# Interface substitutions in a minibinder against Secretion system protein E

The target was Secretion system protein E from unclassified Candidatus Bathyarchaeota.

Target sequence (possibly a single domain of the protein): MVKGKRSLGKLRQSLANLGQKLSKLKFWKSEKVKYVPSAPPKPLPRGYKVVERYPLYEPFVHIAIVQNPRTGEFKYIIDELQLDTLEQGVYDRILDILLAEIRSPKEEIVDPREFFDREARKIVSKYRISLGWLPEVSWSKILYHAERDLVGYGESIP

Starting binder sequence: EKFLLYFHKNGGFFGLIFIIKKIAEIKDKKKRDEYLEQVKEESKKLSPTAQKLINKAIEEVKKQ

The predicted pose of the binder on its target:
Amino acid sequence: MVKGKRSLGKLRQSLANLGQKLSKLKFWKSEKVKYVPSAPPKPLPRGYKVVERYPLYEPFVHIAIVQNPRTGEFKYIIDELQLDTLEQGVYDRILDILLAEIRSPKEEIVDPREFFDREARKIVSKYRISLGWLPEVSWSKILYHAERDLVGYGESIP
Amino acid sequence: EKFLLYFHKNGGFFGLIFIIKKIAEIKDKKKRDEYLEQVKEESKKLSPTAQKLINKAIEEVKKQ
């Protein structure tokens, strides 16, 4: 959560810049992304009310601009979709196996996002890794985190 | 140096992983460790998660 006493206009400029960086990742063209549930809203800081909420990168990242009506102070909250315990364990295990077993392809990697997706699916199949009841939803979440961390600009989202 | 620039341009994290695996084949430990330090420095451009994974791979090679 970013501390804010800025004017609303400057806060929106900063958030627009973040949105542009996220849109450059362009991870998802799949129809199944629409079934991924949005990140639940974080609890509001005491005394703050939501003024505006919008997707920054659907469905993975939303912004809530909040204001304390007594002080007029604005803040923003970033609601990023998190991996649950099972998903986090699967992601960590995929990364460990990837690190140990991945081999250099003969051709240059043109699309690192596709390369990760392909190699990670091989790992899941080879080791019969379970994603639970909604595997396509869990896989979409894992791919978002992997592209954020390994392919794109793994900037932490506060 | 040349192969580091190649992978930095095209793959970032994955390029550095592949370079580490080729560095692991080097028999001269001093030269190997020198190249691993160059990889570590280059990894600072990556995310914290990617840096952690790169460092883990480097340490595995140093144990050889």

None of these binders was made or assayed, and all structures and effects on binding are computed predictions.

## Binder helix 2 and surrounding positions

Step 1 introduced F13W+K21Y into helix 2 of the starting binder. Binder F13 had rested on target L150, while K21 had hydrogen-bonded to the backbone of target L99 and A100 and touched I102. The model suggested that the pair greatly hindered recognition of the target. The variant could not be placed reliably, so the cause was uncertain, although added bulk or loss of the lysine's hydrogen bonds was plausible.

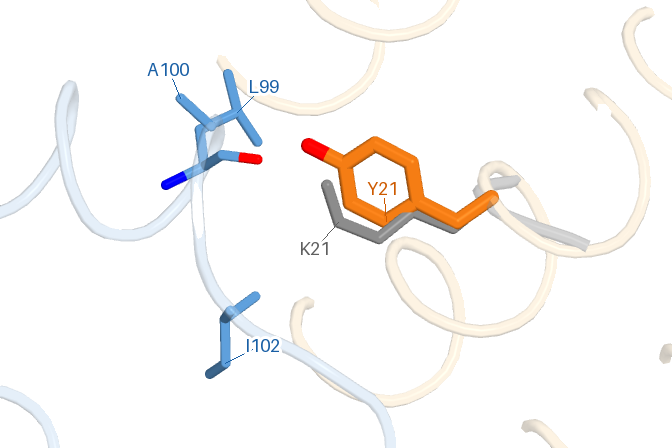
K21Y near target L99, A100 and I102, with the variant overlaid on the earlier pose (old side chain gray, new one orange, target residues blue). Dashes in these pictures mark polar contacts in a single prediction; the description keeps to bonds found in a majority of the models.

Step 2 applied N10Y+T49V to the starting binder. Its N10, in helix 1, had only grazed target E108 and I109, and T49, in helix 4, had lain against target D149. The predicted effect was to strengthen binding, and the variant became the current lead. Y10 contacted target S104, P105 and I109 and hydrogen-bonded to the P105 backbone, while V49 stayed on D149. Binder K9 also gained hydrogen bonds to the backbone of target K106 and I109. The tyrosine probably helped secure this loop, though the valine may also have contributed.

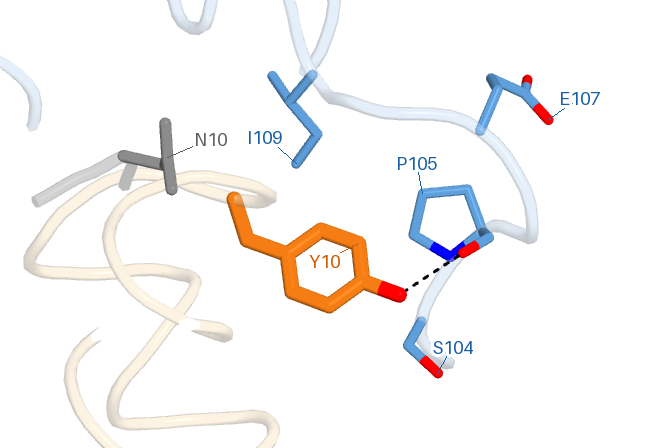
N10Y beside target S104, P105, E107 and I109, with the old binder overlaid on the new pose.

Step 3 tested K9E+F14W. Binder K9 had bonded to the target loop's backbone and touched E108, and F14, in helix 2, had sat among target I102, I109, F115 and F116. With this variant, the binder was predicted to hold the target much more loosely. E9 made little contact, and W14 reached target L98 but lost I109 and F116. Glutamate may have been repelled by target E108, and the larger indole may have fitted the hydrophobic pocket poorly.

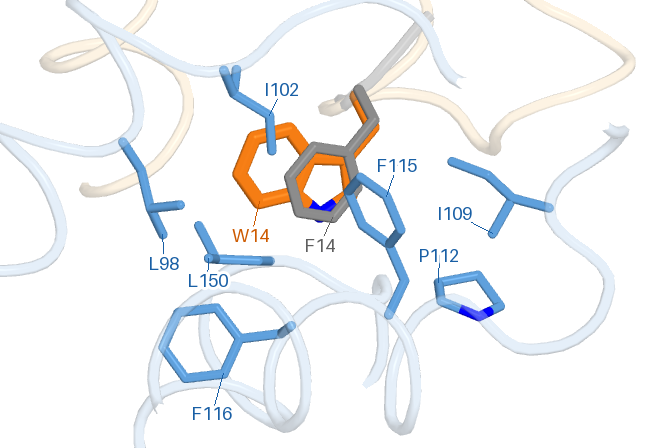
F14W among target L98, I102, I109, F115 and F116.

Step 4 combined F14Y+F18Q in helix 2. Binder F14 had occupied that pocket, and F18 had covered target I102, R103, S104, P105 and F115. Following these substitutions, the modelled complex was far less stable. No dependable binding geometry emerged, but both changes put polar groups where phenyl rings had packed, which could have made burial costly.

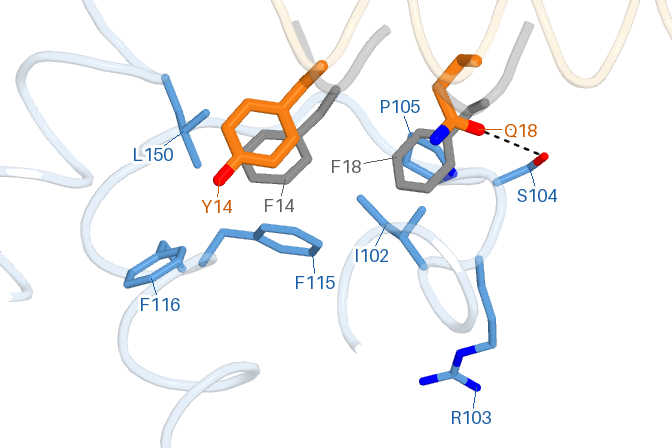
F14Y+F18Q with target I102, R103, S104, P105, F115 and F116.

Step 5 made E1F+K22E, at the binder's N-terminus and in helix 2. Neither original residue had touched the target consistently. The calculations suggested that the pair enhanced recognition, and it was carried into the current lead. Neither F1 nor E22 formed a lasting contact, so the interface did not explain the gain.

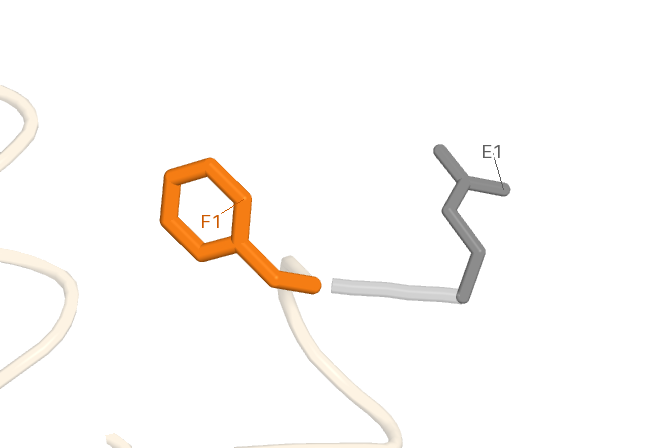
E1F, with the old binder overlaid on the new pose and no target residue near enough to draw.

Step 6 examined F14W+A50Y. Binder F14 had contacted target L98, I109, F115 and F116, whereas A50, in helix 4, had just brushed target D149 and L150. The computed effect was to weaken binding severely. The variant's position on the target was unresolved, though enlarging both side chains may have crowded the interface.

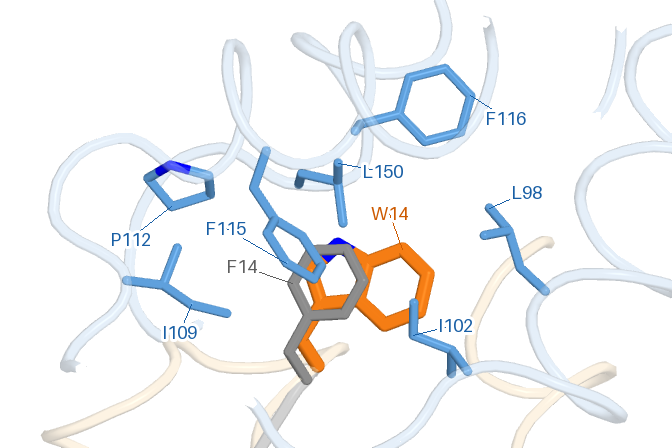
F14W with target L98, I109, P112, F115, F116 and L150.

## Positions around the target's 102–109 loop

Step 7 introduced F18H+K45F. Binder F18 had lain along target residues 102–105 and F115, and K45, in helix 3, had scarcely reached target Y153. Once these were substituted, the binder was expected to bind far more loosely. H18 kept target I102 and P105 and hydrogen-bonded to the R103 backbone, but lost S104 and F115. F45 remained peripheral, and binder K9 lost its loop hydrogen bonds. The new polar bond apparently did not make up for the lost interactions.

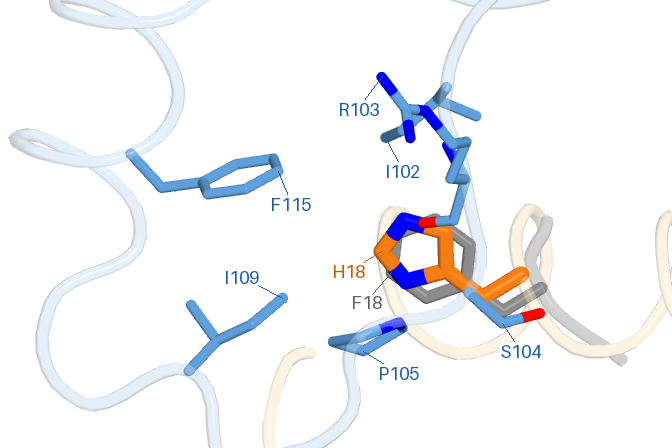
F18H beside target I102, R103, S104, P105 and F115.

Step 8 tested Y10F+F18Y, in effect moving a hydroxyl between binder rings. Both original residues had touched target S104 and P105, with Y10 also bonding to the P105 backbone. After the exchange, the complex was predicted to be much less stable. F10 contacted only target E108 and I109, Y18 traded target F115 for I109, and the hydrogen bonds of binder K9 disappeared. The hydroxyl seemed better placed at position 10, although the two effects could not be separated.

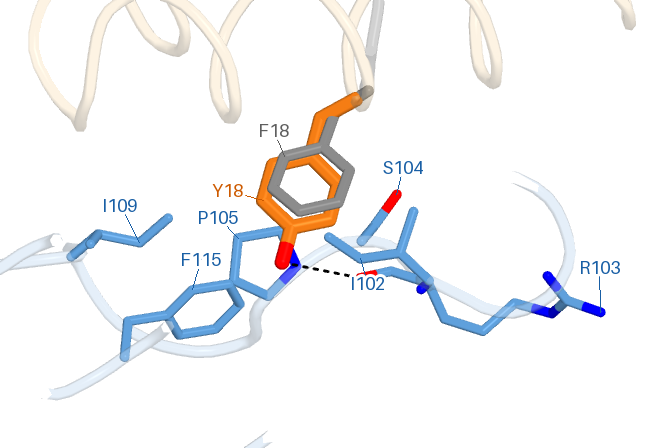
F18Y beside target I102, S104, P105, I109 and F115.

Step 9 paired K9R+F18H. Binder K9 had bonded to the backbone of target K106 and I109, and F18 had spanned target residues 102–105 and F115. Modelling indicated that the pair strongly hindered recognition. R9 only skimmed target E108, and although H18 again bonded to the target R103 backbone, binder Y10 lost target S104 and P105. Keeping a positive charge at position 9 thus appeared insufficient to hold the loop, at least alongside H18.

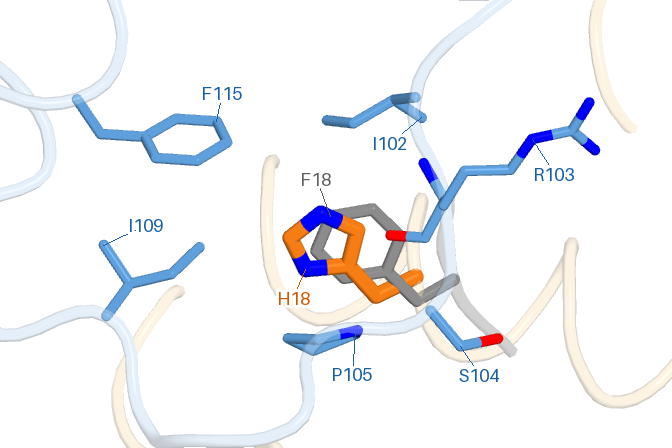
F18H with target I102, R103, P105 and I109.

Step 10 made Y10H+L53E. Binder Y10 had engaged target S104, P105 and I109, and L53, in helix 4, had leaned on target L95 and L99. The predicted result was a large weakening of binding. H10 touched only target E108, binder K9 lost its hydrogen bonds, and E53 kept target L99 but lay close to D96. A looser loop and repulsion between the carboxylates were both plausible causes.

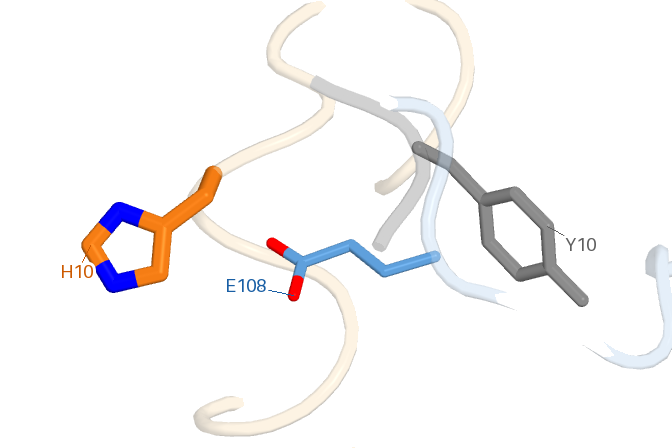
Y10H near target E108, with the old binder overlaid on the new pose.

## The target's helices and C-terminal segment

Step 11 examined F13I+L46F. Binder F13 had packed against target L150, and the binder loop residue L46 had made marginal contact with target Y153. With both in place, the binder was computed to bind much less tightly. I13 retained L150 and added a backbone hydrogen bond to it, and F46 settled against Y153. However, binder K9 lost its bond to target I109, and Y10 lost target S104. These mixed changes did not readily explain so large a decline.

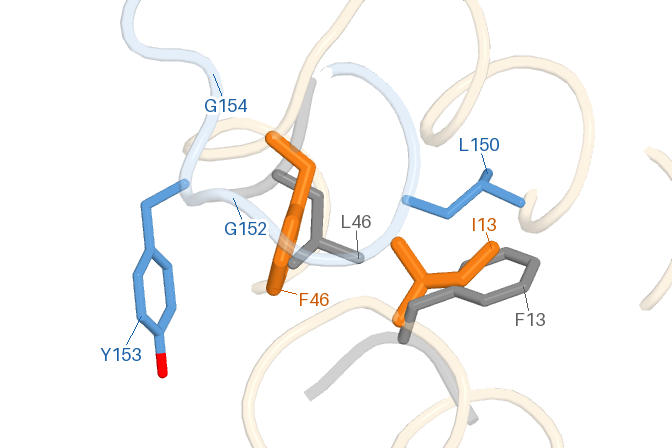
F13I+L46F with target L150, G152, Y153 and G154.

Step 12 introduced L53V+A57G into helix 4. Binder L53 had touched target L95 and L99, and A57 had also met L99. Following these substitutions, the modelled complex was more stable, and the variant became the current lead. V53 preserved contact with both leucines, whereas G57 hardly reached L99. Smaller residues may have let the helix seat more comfortably, but the contacts gave no clear explanation.

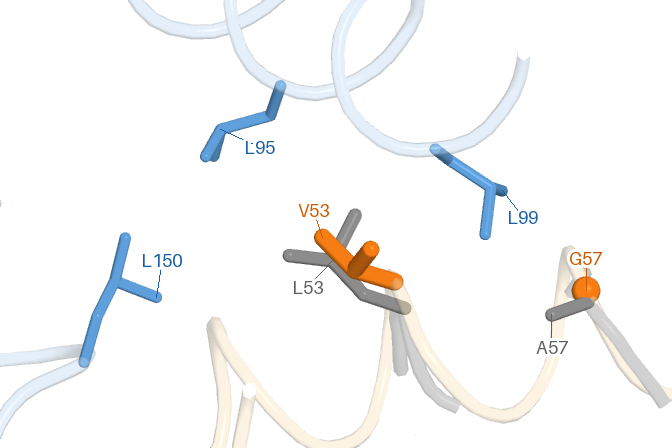
L53V+A57G facing target L95, L99 and L150.

## The aromatic residues of binder helices 1 and 2

Step 13 tested K9W+F14L. Binder K9 had engaged target K106, E108 and I109, and F14 had nestled among target L98, I102, I109, F115 and F116. The model suggested that recognition was greatly impaired. W9 retained only E108 and L14 only F115, while binder G12 and F13 gained backbone hydrogen bonds to target G152. Leucine probably underfilled the pocket, and the new bonds seemed not to offset a weaker hold on the loop.

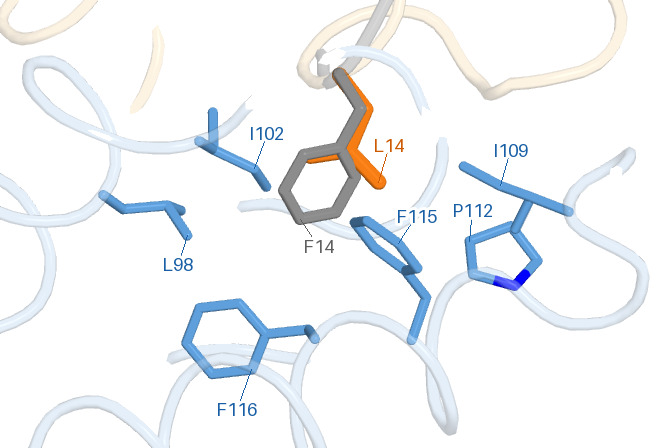
F14L among target L98, I102, I109, F115 and F116.

Step 14 combined Y10N+K56Q. Binder Y10 had contacted target S104, P105 and I109, and K56, in helix 4, had formed a salt bridge with target D96. The computed effect was to weaken binding. Both new residues made only faint contact, and binder K9 lost its loop hydrogen bonds. This mirrored step 2 and suggested that Y10 supported those bonds, though removal of the salt bridge could also have mattered.

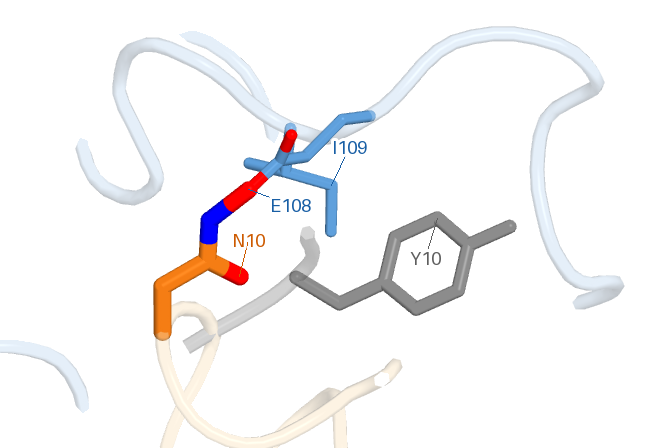
Y10N near target E108 and I109, with the old binder overlaid on the new pose.

Step 15 made F14I+F18T. Binder F14 had filled the hydrophobic pocket, and F18 had followed target residues 102–105. With these replacements, the binder was predicted to bind more loosely. I14 touched only target P112 and F115, T18 only target S104, and binder K9 again lost its hydrogen bonds. The smaller side chains likely left gaps, perhaps partly offset as binder I17 reached target L98 and I102 and binder E22 hydrogen-bonded to target S104.

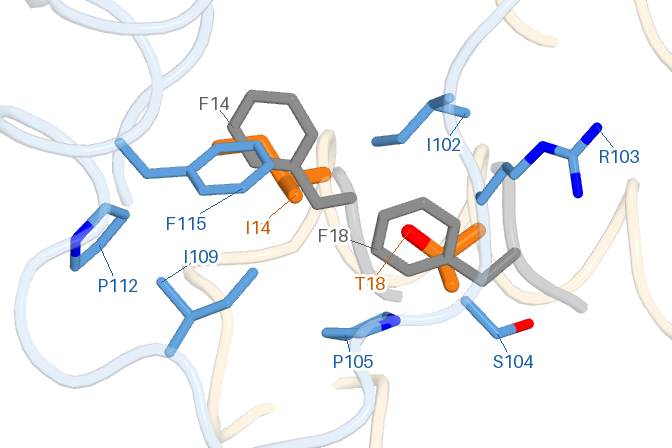
F14I+F18T with target I102, S104, P105, P112 and F115.

## The contact faces of binder helices 4 and 2

Step 16 introduced V49N+V53L. Binder V49 had rested against target Y91 and D149, and V53 against target L95 and L99. Afterwards, the complex was predicted to be less stable. N49 hydrogen-bonded to D149 but lost Y91, and L53 kept only L95. Nonpolar packing here appeared to be worth more than the added hydrogen bond.

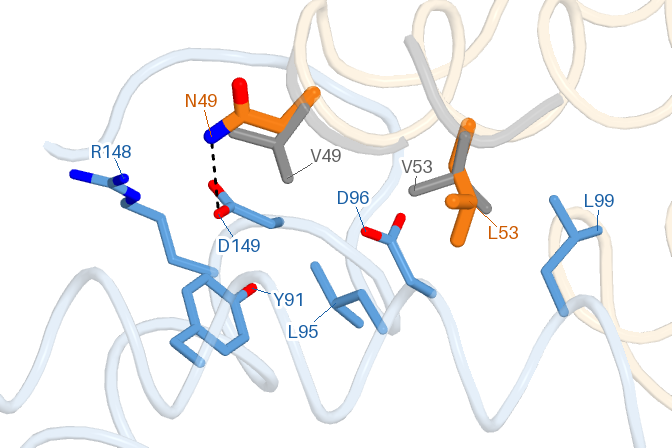
V49N+V53L facing target Y91, L95, L99 and D149.

Step 17 paired F18L+V49L. Binder F18 had covered target residues 102–105, and V49 had met target Y91 and D149. The calculations suggested that the pair sharply hindered recognition. L49 added target L95, but L18 lost target S104 and P105, and binder K9, Y10 and F14 also shed loop contacts. Loss of the ring at position 18 was the likelier cause, although it was not tested alone.

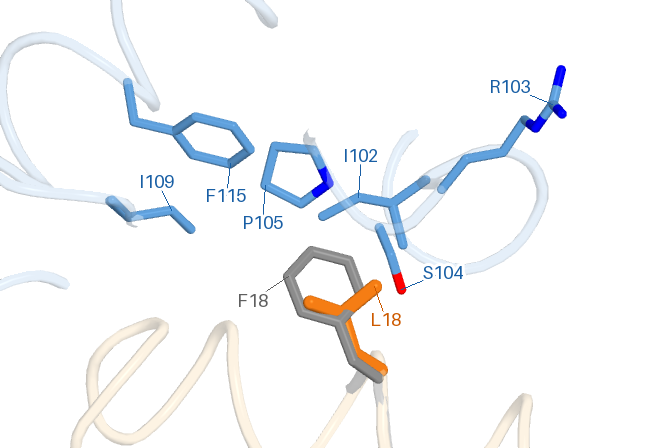
F18L beside target I102, R103, S104 and P105.

Step 18 examined V49T+G57A, both returns to starting residues. Binder V49 had contacted target Y91 and D149, while G57 had been almost clear of target L99. The modelled effect was to weaken binding. T49 exchanged the Y91 contact for a hydrogen bond to D149, A57 regained L99, and binder K21 lost its bond to the target A100 backbone. As in step 16, a polar residue seemed less suited to position 49, though the alanine might also have shifted the fit.

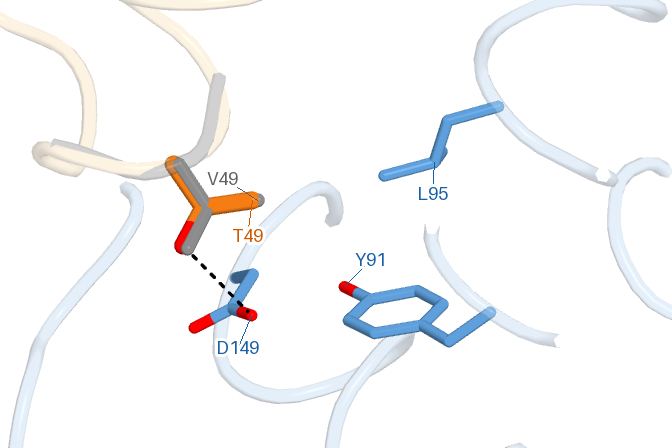
V49T with target Y91, L95 and D149.

Step 19 tested G12E+F14H in helix 2. Binder G12 had lightly touched target Y153, and F14 had been surrounded by target L98, I102, I109, F115 and F116. With this pair, the binder was expected to bind far more loosely. No trustworthy placement was obtained. A polar imidazole may have suited the pocket poorly, and glutamate may have been hard to accommodate in place of glycine.

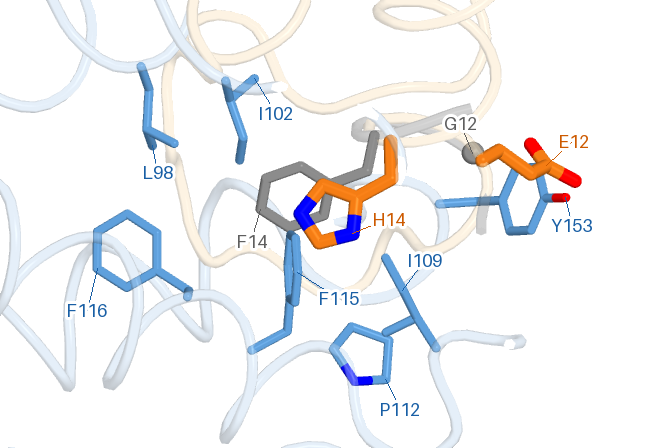
G12E+F14H near target L98, I109, F115, F116 and Y153, with the variant overlaid on the earlier pose.

## The interface as a whole

The best design was the lead from step 12, which carried E1F+N10Y+K22E+T49V+L53V+A57G. It was predicted to bind far better than the starting binder, and its interface was modelled with confidence.

Final binder sequence: FKFLLYFHKYGGFFGLIFIIKEIAEIKDKKKRDEYLEQVKEESKKLSPVAQKVINKGIEEVKKQ

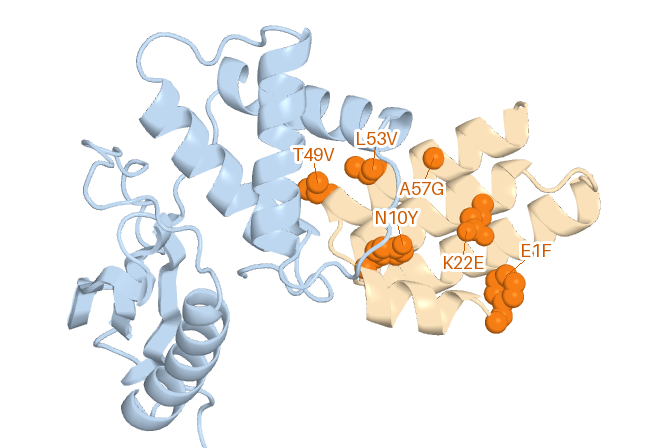
The final complex, with the target pale blue, the binder pale orange and the side chains that differ from the start as orange spheres.

Because substitutions came in pairs, preferences at single positions remained inferences. The predictions favored phenylalanine at binder position 14, in the pocket of target L98, I102, I109, F115 and F116, and at position 18, along target residues 102–105. They also favored tyrosine at 10 and lysine at 9, which together hydrogen-bonded to the target loop's backbone.

On helix 4, the predictions favored compact nonpolar residues, with valine at 49 against target Y91 and D149, and valine at 53 against target L95 and L99, accompanied by glycine at 57. The final interface also retained binder F13 on target L150, K21 bonded to the backbone of target L99 and A100, S47 bonded to the backbone of target D149, and K56 paired with target D96.

The predictions disfavored every variant that replaced binder F14 or F18, whether with a larger, smaller or more polar residue. They also argued against replacing binder K9 or Y10, placing an acid near target D96, and giving up close packing to gain an isolated hydrogen bond.